Mutations in a minibinder against a Dermacoccus DUF6318 family protein

Target, a DUF6318 family protein from an unclassified Dermacoccus, possibly a single domain: MSRIASGNASSSKTTSAPSSTSSNTNGQSREFVVPDAAKAHTHEGAKAYARFYLETLGSLDRTPRTGVIPKLSTSACTSCAKQEETIASFVKTNKRVETKDFKIGSTTVRPDSTEDSVVVQVRHSDGGATEFTRGKKTANFPPTNSHVEVRTDWDGRSWKVGEQGVVAD

Starting binder, 82 residues: SLVKSFLMPFLLYDVPDEFEDELEKIMKNPRKYLKMSEEEFFREIKRILKEAGVKLSDKLIRKFVRYLKAFLAQNIEVLEEQ

Here is the predicted structure of the unmutated complex.
């Protein structure tokens, strides 16, 4: 199994793949390598990018690290910046969230999307989560089913997240 | 606090401070809200969202309320120790 999970390919676990057959197979840098499927300037590429982004957020909840979200998002994405602040707080307080059975379900492109700004609607679910603070269990979260939007913006050579949030349904 | 972790599944990181403050108050008094019916809790959350300028559909608010109620019940001992 590839150390880089995901893509469509999500998670294409390795379709045309990871980098880095030349790099070590255990490096954390592999978790944040954008999969080839998510690099295409197409609606399918945008969907793959949104999936990769959400999977990356789950990894950051489990193993908090600053600097990752800013590399995957635009400077104008205030929701992304706020999430980076939350991750920074998790690092500072030694907090993490372990999510059980996270699954991305359907992904669709909202009809008002353009070729350079694609709003990807994503349903996802999980079997609950556990928060740890300084290694001790501090909270449990019930299973959830969420419907979110991730807007991906093309900057001339790659997708970046420009906005994220919950949708009405 | 637990509010930010609670909001993660909804990607609600850019909500007004007023809404986060109200969630904090709810989490500091979990038995009050657990005694509410789901309809009473729905009306209270809808009022809070409206006052904070956050627009969510009634269906999404009801889903949020069910999730919040389950969370309070699961964590009541931890929340009351705060």
């Amino acid at each position: 199994m590839s150390r880089i999970a995901s893509g469509n390919a999500s998670s294409s676990k390795t379709t045309s793949a990871p980098s880095s057959t030349s790099s070590n197979t255990n490096g954390q840098s592999r978790e944040f390598v954008v999969p080839d499927a998510a690099k295409a300037h197409t609606h399918e590429g945008a969907k793959a990018y949104a999936r990769f982004y959400l999977e990356t957020l789950g990894s950051l909840d489990r193993t908090p690290r600053t600097g990752v979200i800013p590399k995957l998002s635009t400077s104008a994405c205030t929701s992304c910046a706020k999430q980076e602040e939350t991750i920074a707080s998790f690092v500072k307080t030694n907090k993490r969230v372990e999510t059980k059975d996270f699954k991305i379900g359907s992904t669709t492109v909202r009809p008002d999307s353009t070729e350079d700004s694609v709003v990807v609607q994503v349903r996802h679910s999980d079997g609950g989560a556990t928060e740890f603070t300084r290694g001790k269990k501090t909270a449990n979260f019930p299973p959830t089913n969420s419907h979110v939007e991730v807007r991906t913006d093309w900057d001339g050579r790659s997708w970046k997240v420009g906005e994220q949030g919950v949708v009405a349904d | 606090s637990l509010v930010k972790s609670f909001l993660m599944p909804f990607l609600l990181y850019d909500v007004p401070d007023e809404f986060e403050d109200e969630l904090e108050k709810i989490m500091k008094n979990p038995r009050k809200y657990l005694k509410m019916s789901e309809e009473e809790f729905f009306r209270e959350i809808k009022r809070i969202l409206k006052e904070a300028g956050v627009k969510l559909s009634d269906k999404l608010i009801r889903k949020f309320v069910r999730y919040l109620k389950a969370f309070l019940a699961q964590n009541i001992e931890v929340l009351e120790e705060q």

The binder's first helix and the following loop lie across target Phe90, Glu131, Phe141, Val166 and the helix bearing Gln83. Its fifth helix runs along target Asn140 to Asn145. All structures here are modelled, and each mutation's effect is inferred from computation rather than measured. Each variant is compared with the parent sequence, the best design up to that point.

1. S5T. Ser5, in the binder's first helix, hydrogen-bonds to target Glu131 and rests against Phe141. Predicted binding is improved, and this variant becomes the parent sequence. Thr5 keeps both interactions. Its extra methyl group may fill the site better while leaving the hydroxyl free to meet the carboxylate.

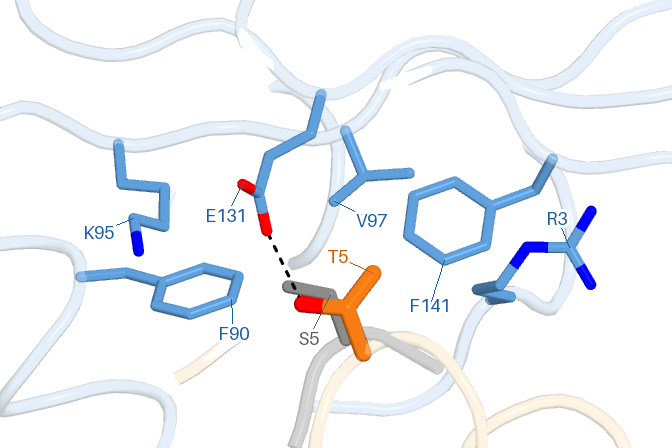
S5T near target Val97, Glu131 and Phe141, with the old side chain gray, the new one orange and target residues blue. Throughout, dashed lines are the polar contacts of just the one model drawn; the discussion ignores those that don't recur across predictions.

2. L11I. Leu11, in the loop after the binder's first helix, touches target Val148 and Gly165. The mutation reduces predicted binding and is dropped. Ile11 keeps those neighbors and adds target Ile4 and Gln164, while binder Asp14 loses target Lys82. Branching close to the backbone may suit this loop poorly, though the contacts give no clear cause.

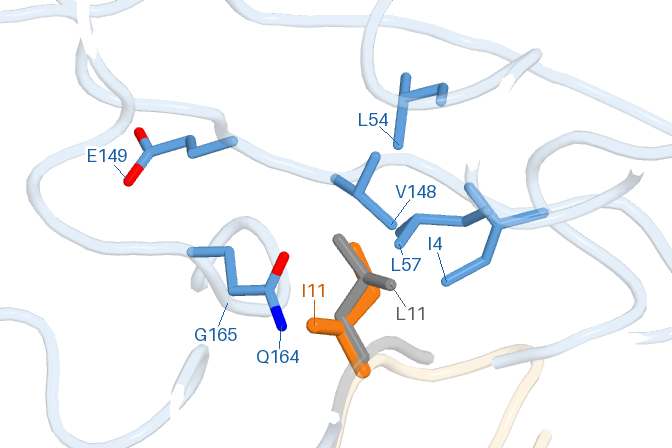
L11I with target Ile4, Val148, Gln164 and Gly165.

3. L2P. Leu2, just ahead of the binder's first helix, leans on target Ala139. Predicted binding improves, so Pro2 is carried forward. The proline only grazes target Glu131, Ala139 and Phe141, and binder Phe71 gains contact with target Asn140. The benefit may come from stiffening the start of the helix.

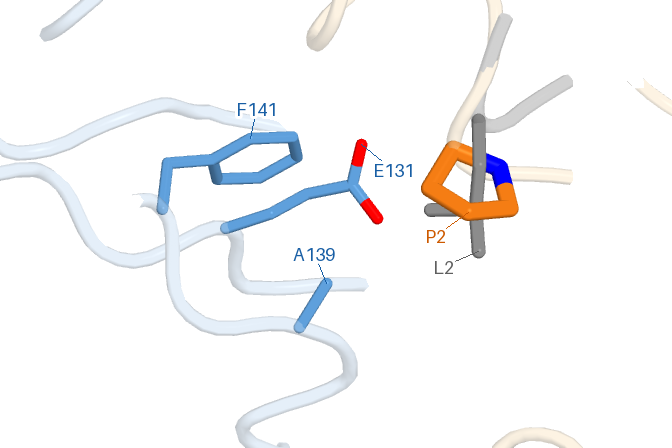
L2P beside target Glu131, Ala139 and Phe141.

4. Y13T. Binder loop residue Tyr13 lies against target Lys82 and Gln83 and hydrogen-bonds to the latter. Predicted binding is essentially unchanged, and Tyr13 stays. Thr13 touches the same pair and hydrogen-bonds to target Gln164 and the Ser79 backbone. A small polar side chain can apparently stand in for the ring on this polar surface.

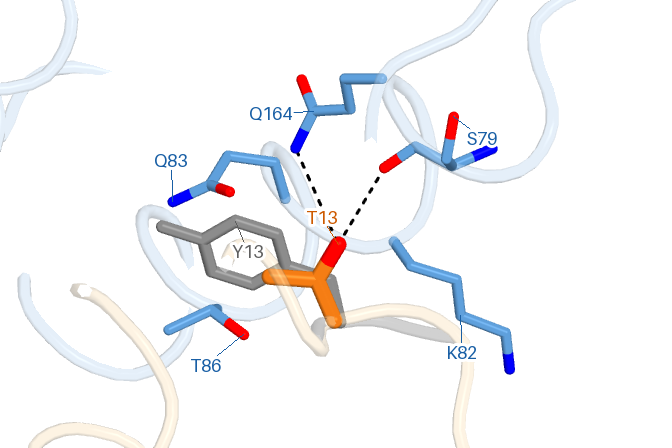
Y13T among target Ser79, Lys82, Gln83 and Gln164.

5. F10Y. Phe10 ends the binder's first helix, touching target Val166 and forming a backbone-to-backbone hydrogen bond with it. The mutation makes no appreciable difference to predicted binding and is not kept. Tyr10 only brushes target Ser146, Val148, Gly165 and Val166. The contacts do not explain why this looser fit is tolerated.

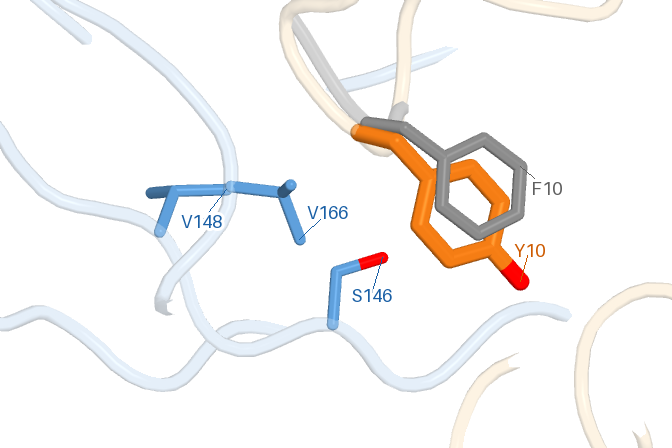
F10Y near target Ser146, Val148 and Val166.

6. F71W. Phe71, in the binder's fifth helix, sits against target Asn140, Phe141 and Pro142. Predicted binding is sharply reduced, and the parent sequence stands. Trp71 still meets Phe141 and Pro142 and hydrogen-bonds to the Asn140 backbone. The larger ring may fit this stretch less well, at a cost the new bond cannot repay.

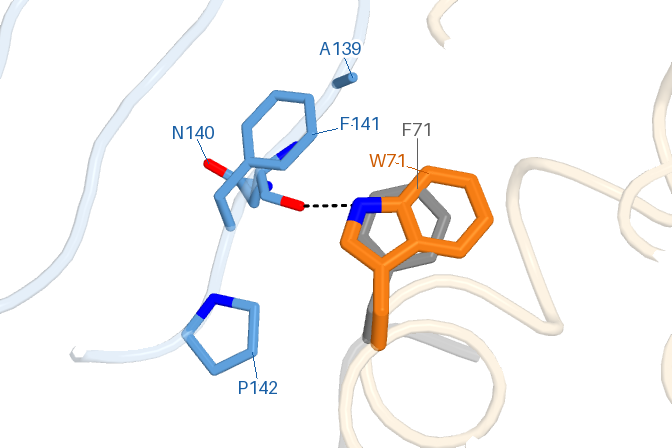
F71W against target Asn140, Phe141 and Pro142.

7. T5L+Q74A. Binder Thr5 hydrogen-bonds to target Glu131 and touches Val97 and Phe141, while Gln74, in the fifth helix, contacts target Pro142. The pair greatly reduces predicted binding and is discarded. The binder shifts, leaving Leu5 in only faint contact with Phe141 and Ala74 with target Asn140. Binder Lys4 loses target Thr86, and binder Met8 loses target Asp61 and Phe90. Removing the hydroxyl at position 5 is a plausible cause, but this variant cannot separate the two mutations.

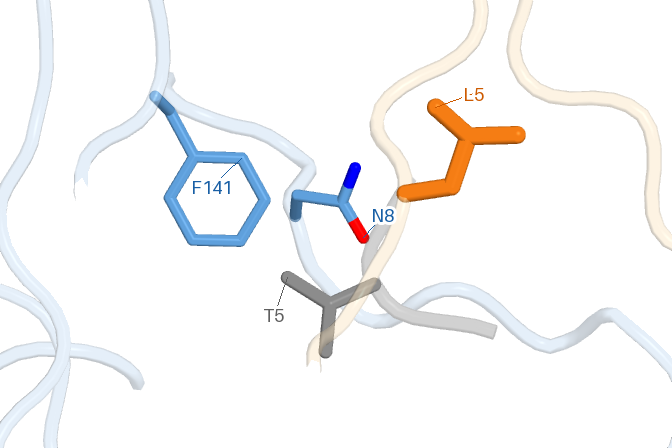
T5L near target Asn8 and Phe141, with the old binder laid onto the new pose.

8. A70Y. Ala70, in the binder's fifth helix, touches target Pro142. With tyrosine here, predicted binding is reduced, so alanine remains. Tyr70 finds no partner beyond Pro142, although the backbones of binder Met8 and Pro9 gain hydrogen bonds to target Met1. The ring may add bulk where the target offers little to bury it against.

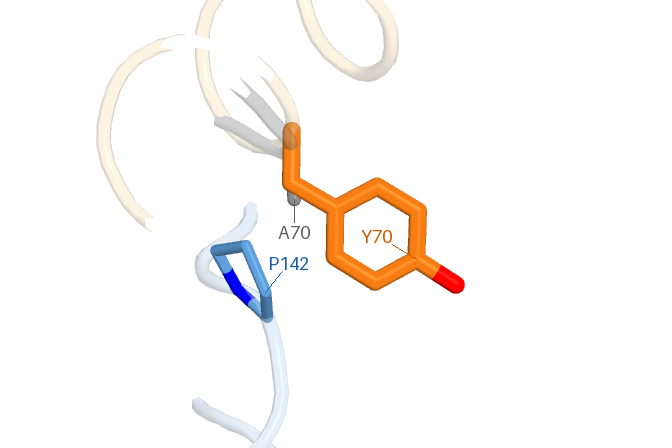
A70Y beside target Pro142.

9. K4I+K63R. Lys4, in the binder's first helix, contacts target Thr86. Lys63, in the fifth, hydrogen-bonds to the target Asn145 backbone and forms a salt bridge with Asp169. Predicted binding drops steeply, and neither mutation is kept. Ile4 still touches Thr86. Arg63 retains the Asn145 bond and adds one to target Ser146, but the salt bridge is gone. That loss could matter, as could removing the charge at binder position 4; neither is tested alone.

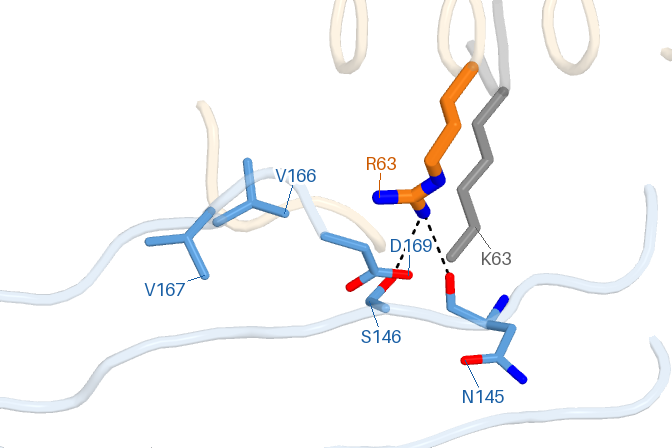
K63R with target Asn145, Ser146 and Asp169.

10. Q74E. Binder Gln74 rests on target Pro142. Predicted binding stays about the same, and the parent sequence is retained. Glu74 touches target Asn140 instead. Neither side chain hydrogen-bonds to the target, which may explain why trading an amide for a carboxylate matters little.

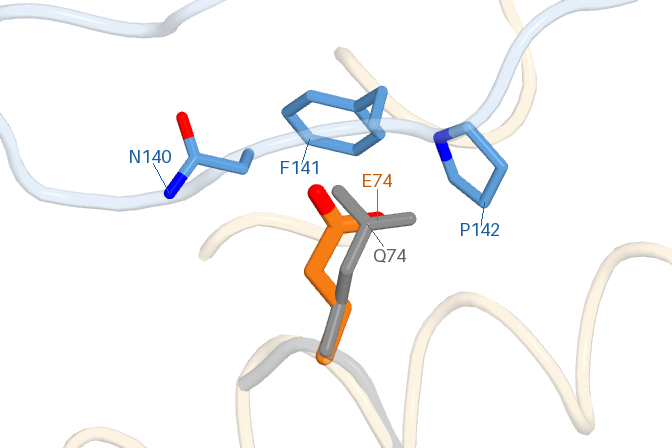
Q74E alongside target Asn140, Phe141 and Pro142.

11. T5I. Binder Thr5 lies against target Val97 and Phe141, with its hydroxyl bonded to Glu131. Predicted binding is much reduced, so threonine stays. Ile5 touches all three and target Phe90, but cannot form the hydrogen bond. Binder Lys4 and Met8 again lose target Thr86 and Asp61, respectively. Isoleucine shares threonine's branching, so this result, alongside serine and leucine, suggests that the site needs a small side chain with a hydroxyl.

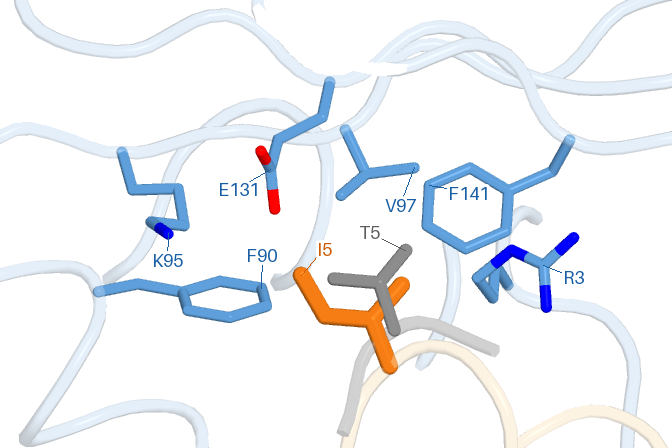
T5I among target Phe90, Val97, Glu131 and Phe141.

12. P9R. Pro9, within the binder's first helix, touches target Thr144, and its backbone hydrogen-bonds to target His124 and Ser146. The mutation improves predicted binding and joins the parent sequence. Arg9 forms a salt bridge with target Asp126, lies along Ala129 and Phe141, and hydrogen-bonds to the Pro142 backbone. The gain could reflect the charge, the longer reach onto nonpolar surface, or the removal of proline from a helix.

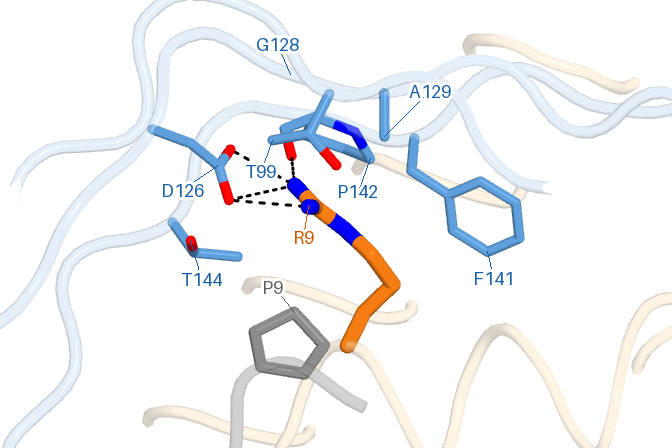
P9R with target Asp126, Ala129, Phe141 and Pro142.

13. F71W. In the parent sequence carrying Arg9, binder Phe71 spans target Ala139 through Pro142. Predicted binding is reduced, and tryptophan is again set aside. Trp71 bonds to the Asn140 backbone as before, while binder Ala70 loses target Pro142 and binder Asn75 loses a contact with Asn140. The bulkier ring may be unsettling its neighbors on the helix.

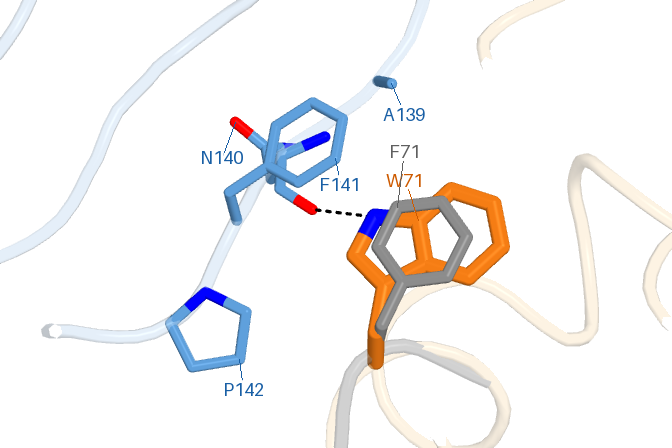
F71W along target Ala139, Asn140, Phe141 and Pro142.

14. F71Y. Binder Phe71 starts from the same contacts, target Ala139 through Pro142. Tyrosine reduces predicted binding and is not adopted. Tyr71 holds only Phe141 and Pro142, and binder Lys63 comes close to the like-charged target Arg123. Taken with tryptophan, this suggests that a plain phenyl ring fits better than a larger or more polar one.

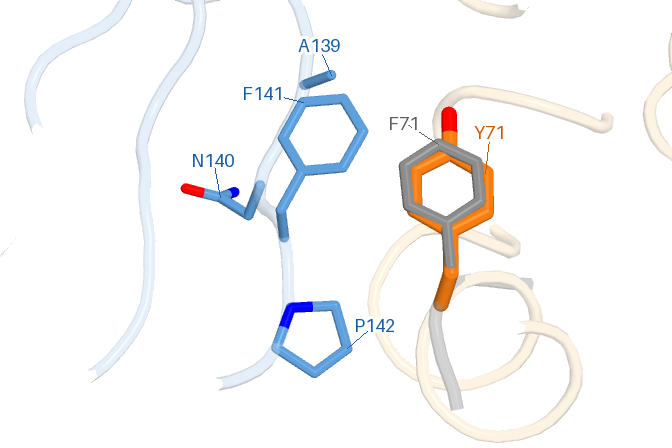
F71Y along target Ala139, Asn140, Phe141 and Pro142.

15. R9L+Q74M. Binder Arg9 pairs with target Asp126, touches Ala129 and Phe141, and bonds to the Pro142 backbone. Binder Gln74 now contacts target Asn140. Together the mutations improve predicted binding, and both are carried forward. Leu9 nestles against target Val97, Ala129 and Phe141, while Met74 covers Asn140 through Pro142. Binder Phe10 regains contact with target Val166, and binder Leu11 forms a backbone hydrogen bond with it. Fuller nonpolar burial around Phe141 may be responsible, though neither mutation can be credited alone. The Asp126 salt bridge appears dispensable in this combination.

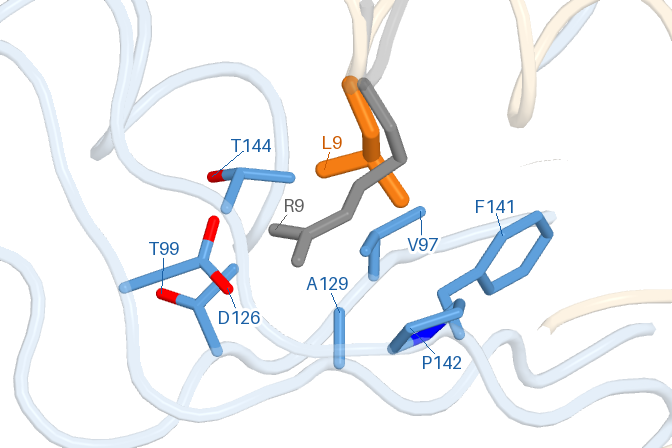
R9L with target Val97, Asp126, Ala129 and Phe141.

16. E18S. Glu18, in the binder's second helix, has no lasting contact with the target. Predicted binding is effectively unchanged, and Glu18 stays. Ser18 makes no steady contact either, so the position probably lies too far from the interface to matter.

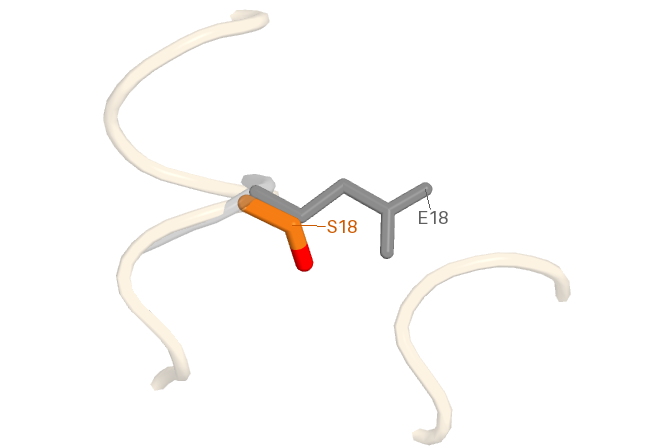
E18S, with no target residue close enough to be drawn.

17. L11E. Binder Leu11 now touches target His124 and shares a backbone hydrogen bond with Val166. Predicted binding holds about level, leaving the parent sequence in place. Glu11 keeps the backbone bond, hydrogen-bonds to His124 and contacts target Val148. Since isoleucine fared poorly in an earlier parent sequence, shape near the backbone may count for more here than hydrophobicity.

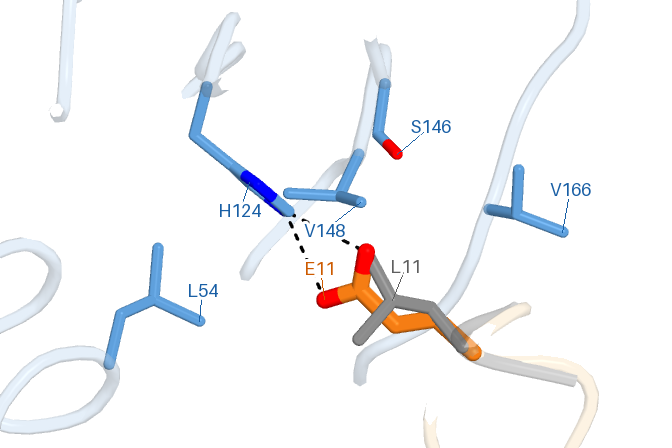
L11E near target His124, Val148 and Val166.

The best design is variant 15, which differs from the start by L2P+S5T+P9L+Q74M. Its predicted binding is greatly improved over the starting binder, and its interface is modelled with confidence.

Final binder: SPVKTFLMLFLLYDVPDEFEDELEKIMKNPRKYLKMSEEEFFREIKRILKEAGVKLSDKLIRKFVRYLKAFLAMNIEVLEEQ

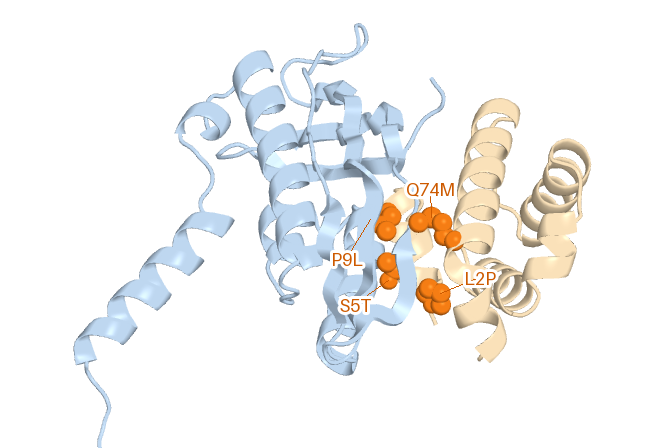
The final complex, with the target pale blue, the binder pale orange and side chains that differ from the start as orange spheres.

The predictions favor a binder that surrounds target Phe141 and Pro142 with well-fitted nonpolar side chains and supplies a hydroxyl to target Glu131. That means threonine at binder position 5, phenylalanine at 71 and a small residue such as alanine at 70. Leucine at 9 and methionine at 74 are favored as a pair, and proline is preferred to leucine at 2. Binder Met8 against target Phe90, and the Leu11 backbone bond to target Val166, also form part of the modelled interface. There is latitude for tyrosine at binder position 10, glutamate at 11, threonine at 13 and serine at 18. The predictions disfavor larger aliphatic residues at 5, isoleucine at 11, tyrosine at 70, tryptophan or tyrosine at 71, and the K4I+K63R combination.